# Mutations in a nanobody against Prevotella TonB

The target is the energy transducer TonB from Prevotella, possibly a single domain of it.

Target sequence: MEEKASFPGGSDACLKYIADNLRYPDNCINGVLTGLVIVSFTVNEDGNLSDIKVERTLDHMLDEEVIRVVKSMPKWKPAKLNGKAVKSKYTIPVNFRVSELDK

Starting nanobody, numbered sequentially like the target: QVQLVEYGGGSVQAGGYLRLSCVASGSIFSKYVMGWYRQAPGKERELVASITIDGRTNYADSVKGRFTISRDNAKNTVYLQMNSLKPEDTAVYYCAAKPALIPLGPYWGQGTQVTVSS

This is the structural model for those sequences.
């Protein structure tokens, strides 16, 4: 039975961690810079992250911030195969878009 | 995780004023768009006012010129100053929070009743 690697508290907690820790440049805040950043990394058997890279770039400064935040994350729960922790590649799509409250 | 608690609701006569506050915890408040919604009985919840992390504001047409939203990041608090209140403003008012640049939420408070009598 396979189990995917996960951030403590799940995917919404992971995105909240990024949202709380990322230092936004002004052009993100003003809505000029929007789009998708895709970051990938290896979740090791011990929950540490390695091979952190941006697969889809949007802006050099923002990409570096995403890498910095990923490096700062707590240990992940590793993937499991047949009850044993295994290395796995994990990919996070981060959609940067100025949020508005609707209605 | 993100907790929002509203204060300042109550009953007031038409033409009066109230100031609502909403205290946030469990988040980095300065990174959240904050807002106030209201819901009257039998009606859909509607956005009343919002304020971005850099202080830009937006208001429903029905409250422009009467209501003012503001925030104090040092106190993790968003305010709604409500002047020239009308019976039509009677509703439960809800605080809402959403991360500025990541599509999560919104997170909601439990609401505070505002009643405006003629």
């Amino acid at each position: 039975m396979e189990e995917k690697a996960s951030f403590p508290g799940g995917s919404d907690a992971c995105l909240k961690y990024i949202a709380d820790n990322l230092r936004y440049p002004d052009n993100c805040i003003n809505g000029v810079l929007t789009g998708l950043v895709i970051v990938s990394f290896t979740v090791n058997e011990d929950g540490n992250l390695s091979d952190i890279k941006v697969e889809r770039t949007l802006d050099h400064m923002l990409d570096e911030e995403v890498i910095r935040v990923v490096k700062s994350m707590p240990k992940w729960k590793p993937a499991k195969l047949n009850g044993k922790a295994v290395k796995s590649k994990y990919t996070i799509p981060v959609n940067f878009r100025v949020s508005e409250l609707d209605k | 995780q993100v907790q929002l608690v509203e204060y300042g609701g109550g009953s007031v006569q038409a033409g009066g004023y109230l100031r609502l506050s909403c205290v946030a915890s469990g988040s980095i408040f300065s990174k959240y768009v904050m807002g106030w919604y209201r819901q009257a009985p039998g009606k859909e919840r509607e956005l009343v006012a919002s304020i971005t992390i850099d202080g830009r504001t937006n208001y429903a047409d029905s409250v422009k010129g009467r209501f003012t939203i503001s925030r104090d990041n040092a106190k993790n608090t968003v305010y709604l100053q409500m002047n020239s209140l009308k019976p039509e403003d009677t509703a439960v008012y809800y605080c809402a929070a959403k991360p500025a640049l990541i599509p999560l939420g919104p997170y909601w408070g439990q609401g505070t009743q505002v009643t405006v009598s003629s």

All structures and changes in binding described here are computed, and none is confirmed by measurement.

## Round 1: K98R/P103D

For K98R/P103D, predicted affinity is about level with the starting design, which remains the running best. In CDR3, R98 adds a hydrogen bond to target S99 but sits near the like-charged target R97. Where the proline only touches target N95, D103 hydrogen-bonds to it and forms a salt bridge with R97. Repulsion may offset these gains.

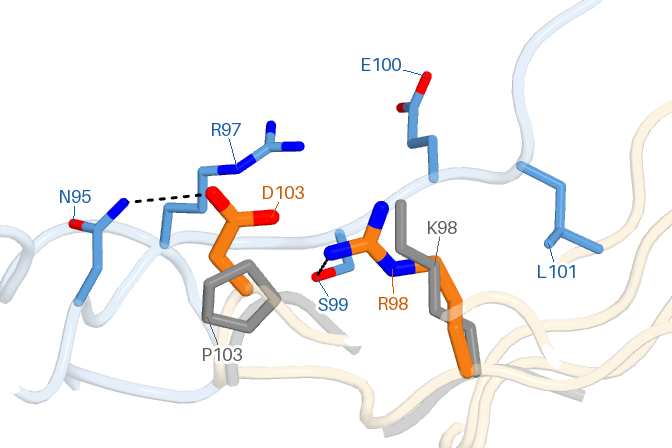
K98R/P103D near target N95, R97 and S99, with old side chains gray, new ones orange and target residues blue. Dashes in these pictures mark polar contacts in a single prediction; the text goes by what most predictions agree on, which may be fewer bonds.

## Round 2: I102F

Consider I102F, which is predicted to worsen binding greatly and is not kept. The CDR3 isoleucine lies against target L15, A19 and F96, a hydrophobic patch. The variant cannot be placed reliably, so crowding by the rigid ring is only a possible explanation.

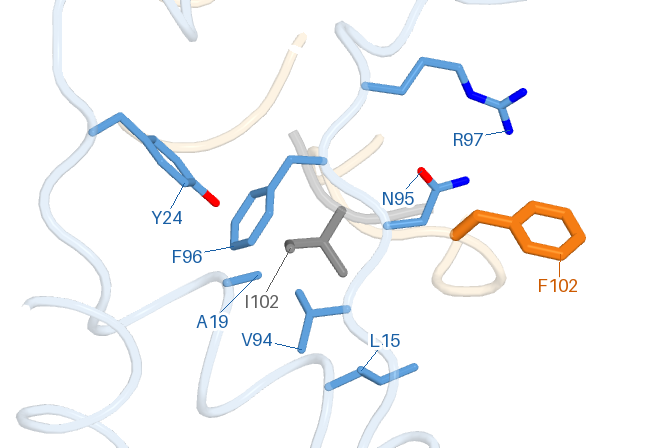
I102F laid onto the earlier pose, near target L15, A19 and F96.

## Round 3: I102N

The I102N variant shows sharply reduced predicted binding and is discarded. Its pose is also uncertain, but a polar amide is a poor match for target L15, A19 and F96. Together with I102F, this suggests that the patch selects for both shape and hydrophobicity.

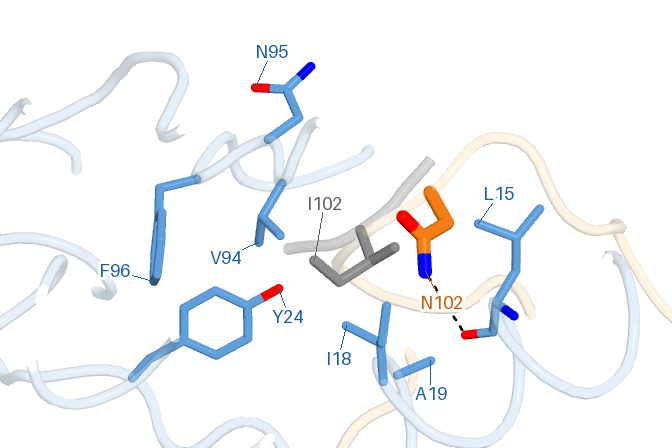
I102N beside target L15, A19 and F96.

## Round 4: F29I/K98R

After F29I/K98R, the binder is expected to bind about as before, and the running best stands. Neither residue at CDR1 position 29 touches the target consistently. R98 trades packing against target L101 for a hydrogen bond to the backbone of target E100. Neither pairing containing K98R shows a net benefit.

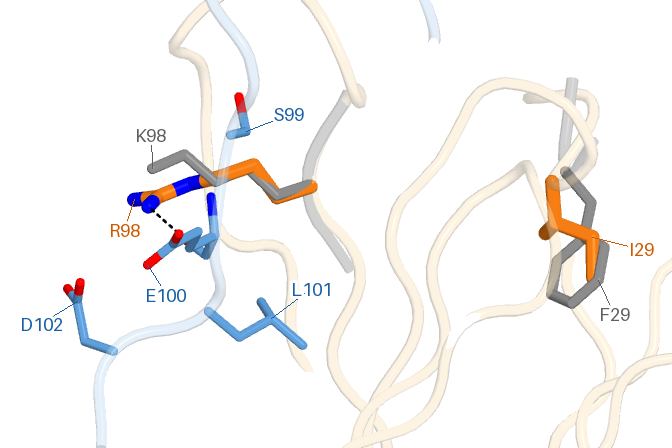
F29I/K98R, with target S99, E100, L101 and D102.

## Round 5: S27E

In the S27E variant, the modelled interaction is much weakened, and the mutation is dropped. The CDR1 serine grazes target K16 and D20, whereas glutamate finds no lasting partner. Binder V2 and G26 lose K16, and binder P99 loses target A19. A negative charge near D20 may displace this edge of the interface.

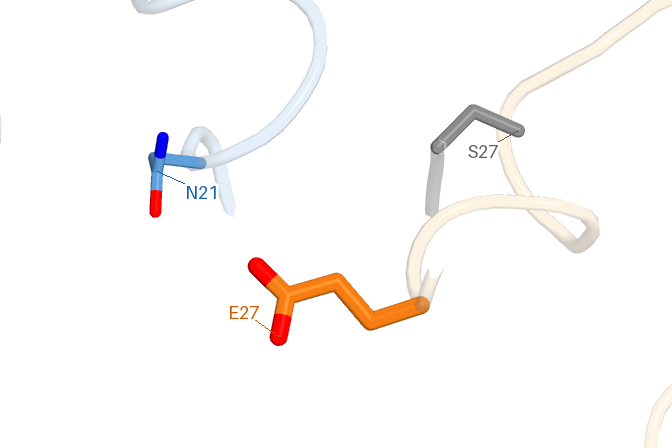
S27E near target N21, with the old binder laid onto the new pose.

## Round 6: I28A

For I28A, predicted affinity rises, making this the running best. The smaller CDR1 side chain still touches target D20. Binder Y32 now packs against D20 too, and binder I102 reaches target I18 and V94, although binder V2 and G26 lose target K16. Removing hydrophobic bulk beside the aspartate may let the loop settle more comfortably.

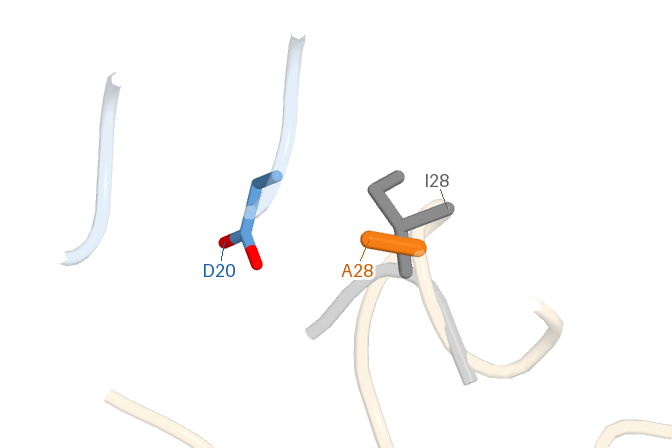
I28A beside target D20.

## Round 7: K31I/Y32N

Consider K31I/Y32N, a pair expected to damage binding severely and therefore rejected. In CDR1, K31 hydrogen-bonds to the backbone of target D20 and L22, while Y32 hydrogen-bonds to D20. Isoleucine has no side-chain donor and asparagine has less reach, but no dependable pose emerges, and their effects cannot be separated.

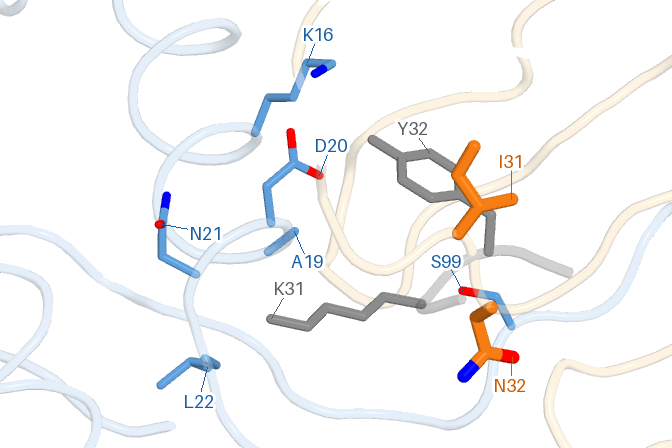
K31I/Y32N laid onto the earlier pose, near target D20 and L22.

## Round 8: D54W

The D54W variant shows far weaker computed binding and is set aside. The CDR2 aspartate only brushes target I29. Tryptophan packs against it, but binder I53 loses its own contact there. The indole may displace its neighbour, though this exchange hardly explains so large a decline.

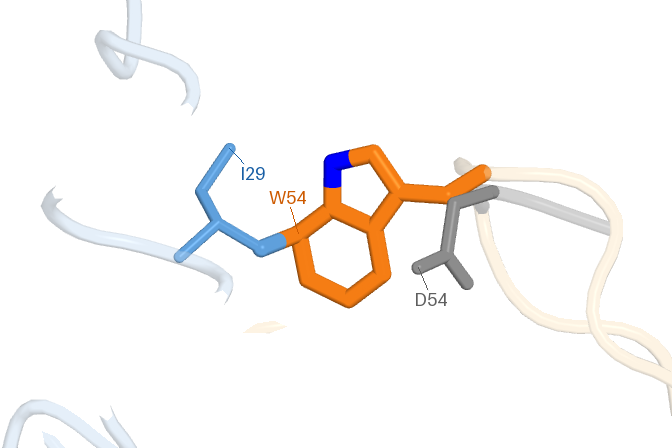
D54W beside target I29.

## Round 9: P99F

After P99F, the binder is predicted to bind more loosely, so proline stays. The CDR3 phenylalanine retains contact with target A19 and the backbone bond to target S99, and also reaches target K16 and D20. However, binder A28 and Y32 both lose D20. The ring appears to intrude on CDR1, costing the tyrosine its hydrogen bond.

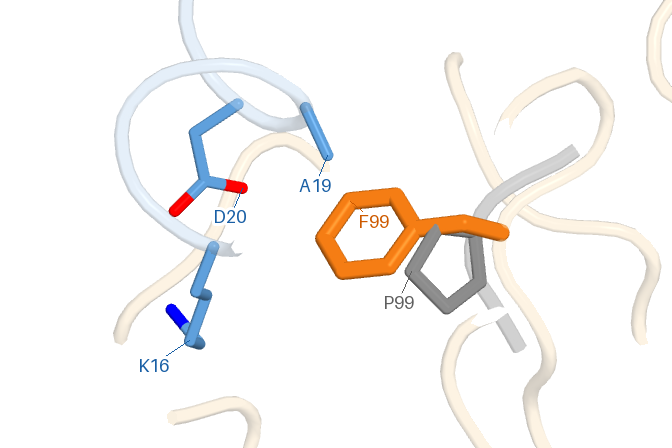
P99F beside target K16, A19 and D20.

## Round 10: L101Y/P103D

In the L101Y/P103D variant, the predicted interaction is strengthened, and both mutations join I28A in the running best. Binder Y101 preserves the leucine's packing on target Y24, C28, I29 and V98 and its backbone bond to target R97. Binder D103 adds backbone and side-chain hydrogen bonds to target N95 and rests against R97, while binder I102 gains target Y24.

Unlike proline, aspartate has a backbone NH to offer the target's strand, which plausibly helps. Yet P103D brings no net gain alongside K98R, so neither mutation can be credited alone.

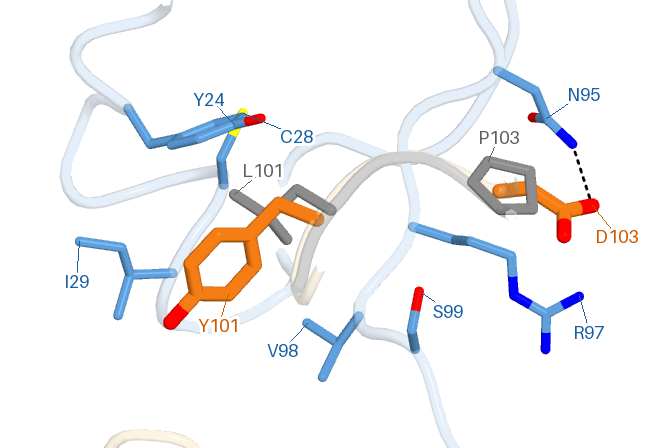
L101Y/P103D, with target Y24, C28, I29, N95, R97 and V98.

## Round 11: A28K/I102L

For A28K/I102L, predicted affinity falls steeply, and neither mutation is retained. Binder K28 touches target D20 without forming a salt bridge, and binder Y32 stops packing there. Binder L102 keeps most of the isoleucine's contacts but loses target Y24. Restored bulk at 28 or altered branching at 102 could be responsible.

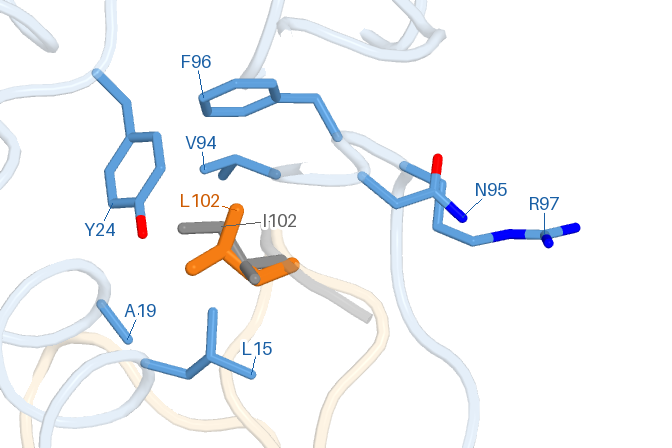
I102L, from A28K/I102L, near target A19, Y24, V94 and F96.

## Round 12: Y32I

Consider Y32I, which is modelled as binding much less well and is not adopted. Isoleucine loses both the tyrosine's hydrogen bond and its packing with target D20, and binder K31 also stops packing there. This single mutation supports the inference that the long, hydroxyl-bearing ring anchors CDR1.

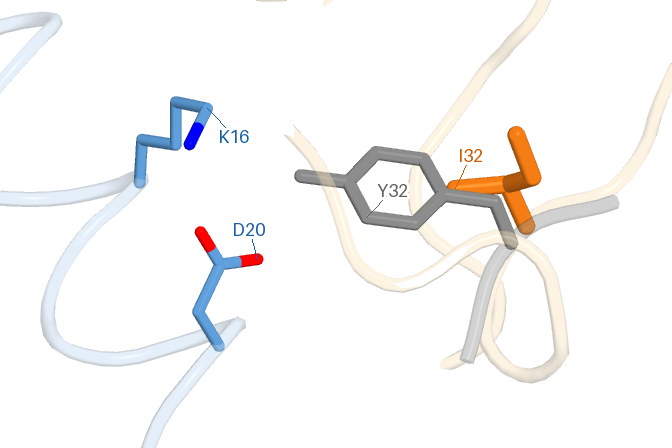
Y32I near target K16 and D20.

## Round 13: A100Y/D103E

The A100Y/D103E variant shows reduced predicted binding, leaving the running best unchanged. Binder Y100 adds a hydrogen bond to the backbone of target I29 and packs on target V98. Binder E103 forms a salt bridge with target R97 but gives up the side-chain bond to target N95, and binder I102 loses target Y24. The new contacts seem not to repay these losses.

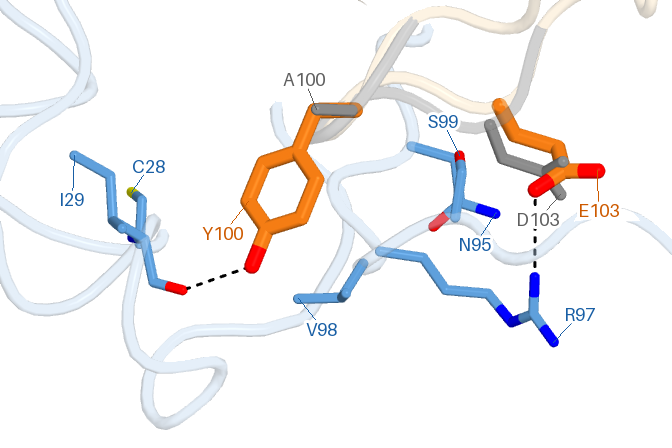
A100Y/D103E, with target I29, N95, R97, V98 and S99.

## Round 14: A100V/Y107K

After A100V/Y107K, the binder is expected to bind far more weakly, and the pair is abandoned. In CDR3, A100 pairs its backbone with target S99, while Y107 lightly touches target D12 and K16. Valine might crowd that pairing, or lysine might repel K16, but the pose is too uncertain to decide.

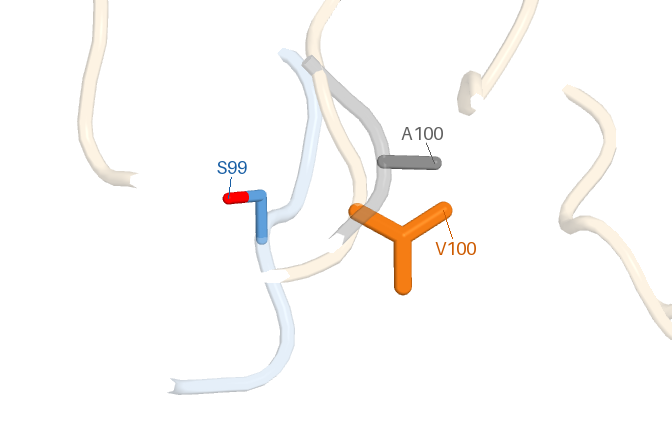
A100V, from A100V/Y107K, beside target S99.

## Round 15: S27T/I53T

In the S27T/I53T variant, the computed interaction is stronger, and both mutations enter the running best. Binder T27 skims target K16 and D20, where the serine now has no stable contact, and binder G26 regains its backbone bond to K16. CDR2 position 53 has no regular partner before or after. A better-seated CDR1 may contribute, but the mutations are not tested separately.

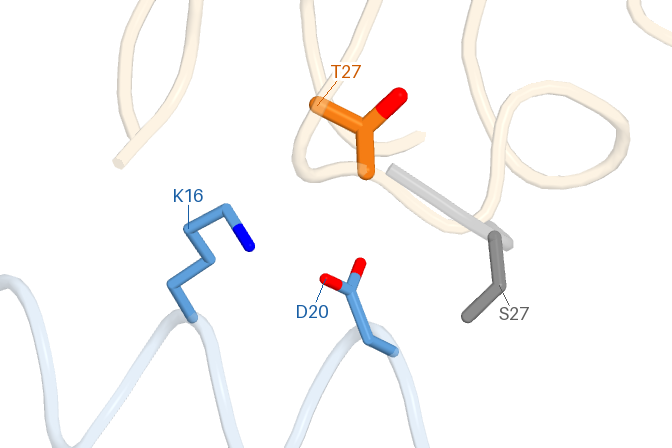
S27T, from S27T/I53T, near target K16 and D20, with the old binder laid onto the new pose.

## Round 16: D103W/Y107Q

For D103W/Y107Q, predicted affinity declines, so the running best is unchanged. Binder W103 keeps the backbone bond to target N95 and packs against N95 and R97, but lacks the aspartate's charge and side-chain bond. Binder Q107 loses the tyrosine's faint contact with target D12 and K16. Either change may matter.

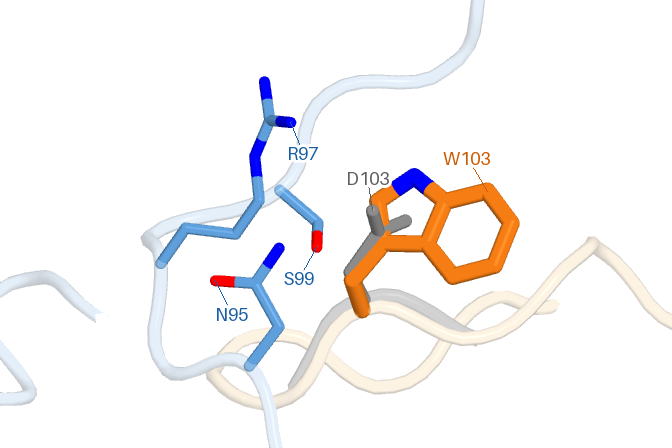
D103W, from D103W/Y107Q, near target N95, R97 and S99.

## The best design

The overall best carries S27T/I28A/I53T/L101Y/P103D. It is predicted to bind far better than the starting nanobody, with a confidently modelled interface.

Final sequence: QVQLVEYGGGSVQAGGYLRLSCVASGTAFSKYVMGWYRQAPGKERELVASITTDGRTNYADSVKGRFTISRDNAKNTVYLQMNSLKPEDTAVYYCAAKPAYIDLGPYWGQGTQVTVSS

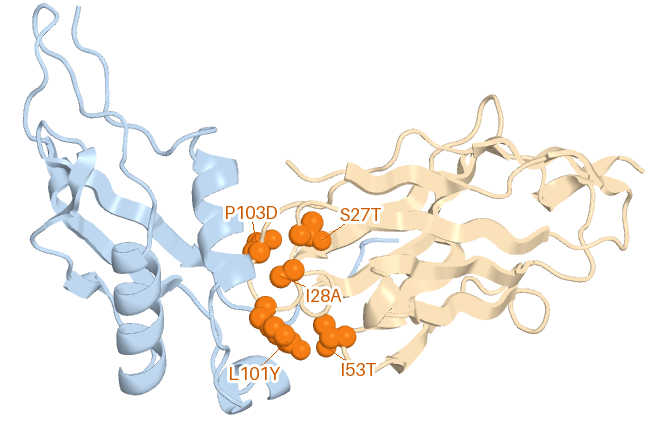
The final complex, with the target pale blue, the binder pale orange and the mutated side chains as orange spheres.

## What TonB wants from a binder

The predictions favor a CDR3 whose backbone bonds to target N95, R97 and S99. Isoleucine at binder position 102 suits the hydrophobic surface of target I18, A19, Y24, V94 and F96, and every variant replacing it fares much worse. Proline at 99 and alanine at 100 are best kept. Tyrosine at 101, covering target Y24, I29 and V98, is favored together with aspartate at 103, whose short side chain hydrogen-bonds to target N95.

Around target D20, the models favor the donors K31 and Y32 in CDR1, alanine at 28 and a small, neutral residue at 27. Binder V33, Y37 and L47 pack on target L101 in the best design, though none is varied. The predictions argue against glutamate at binder position 27 and large rings at 54, 99 or 102, especially where a new contact displaces an established one.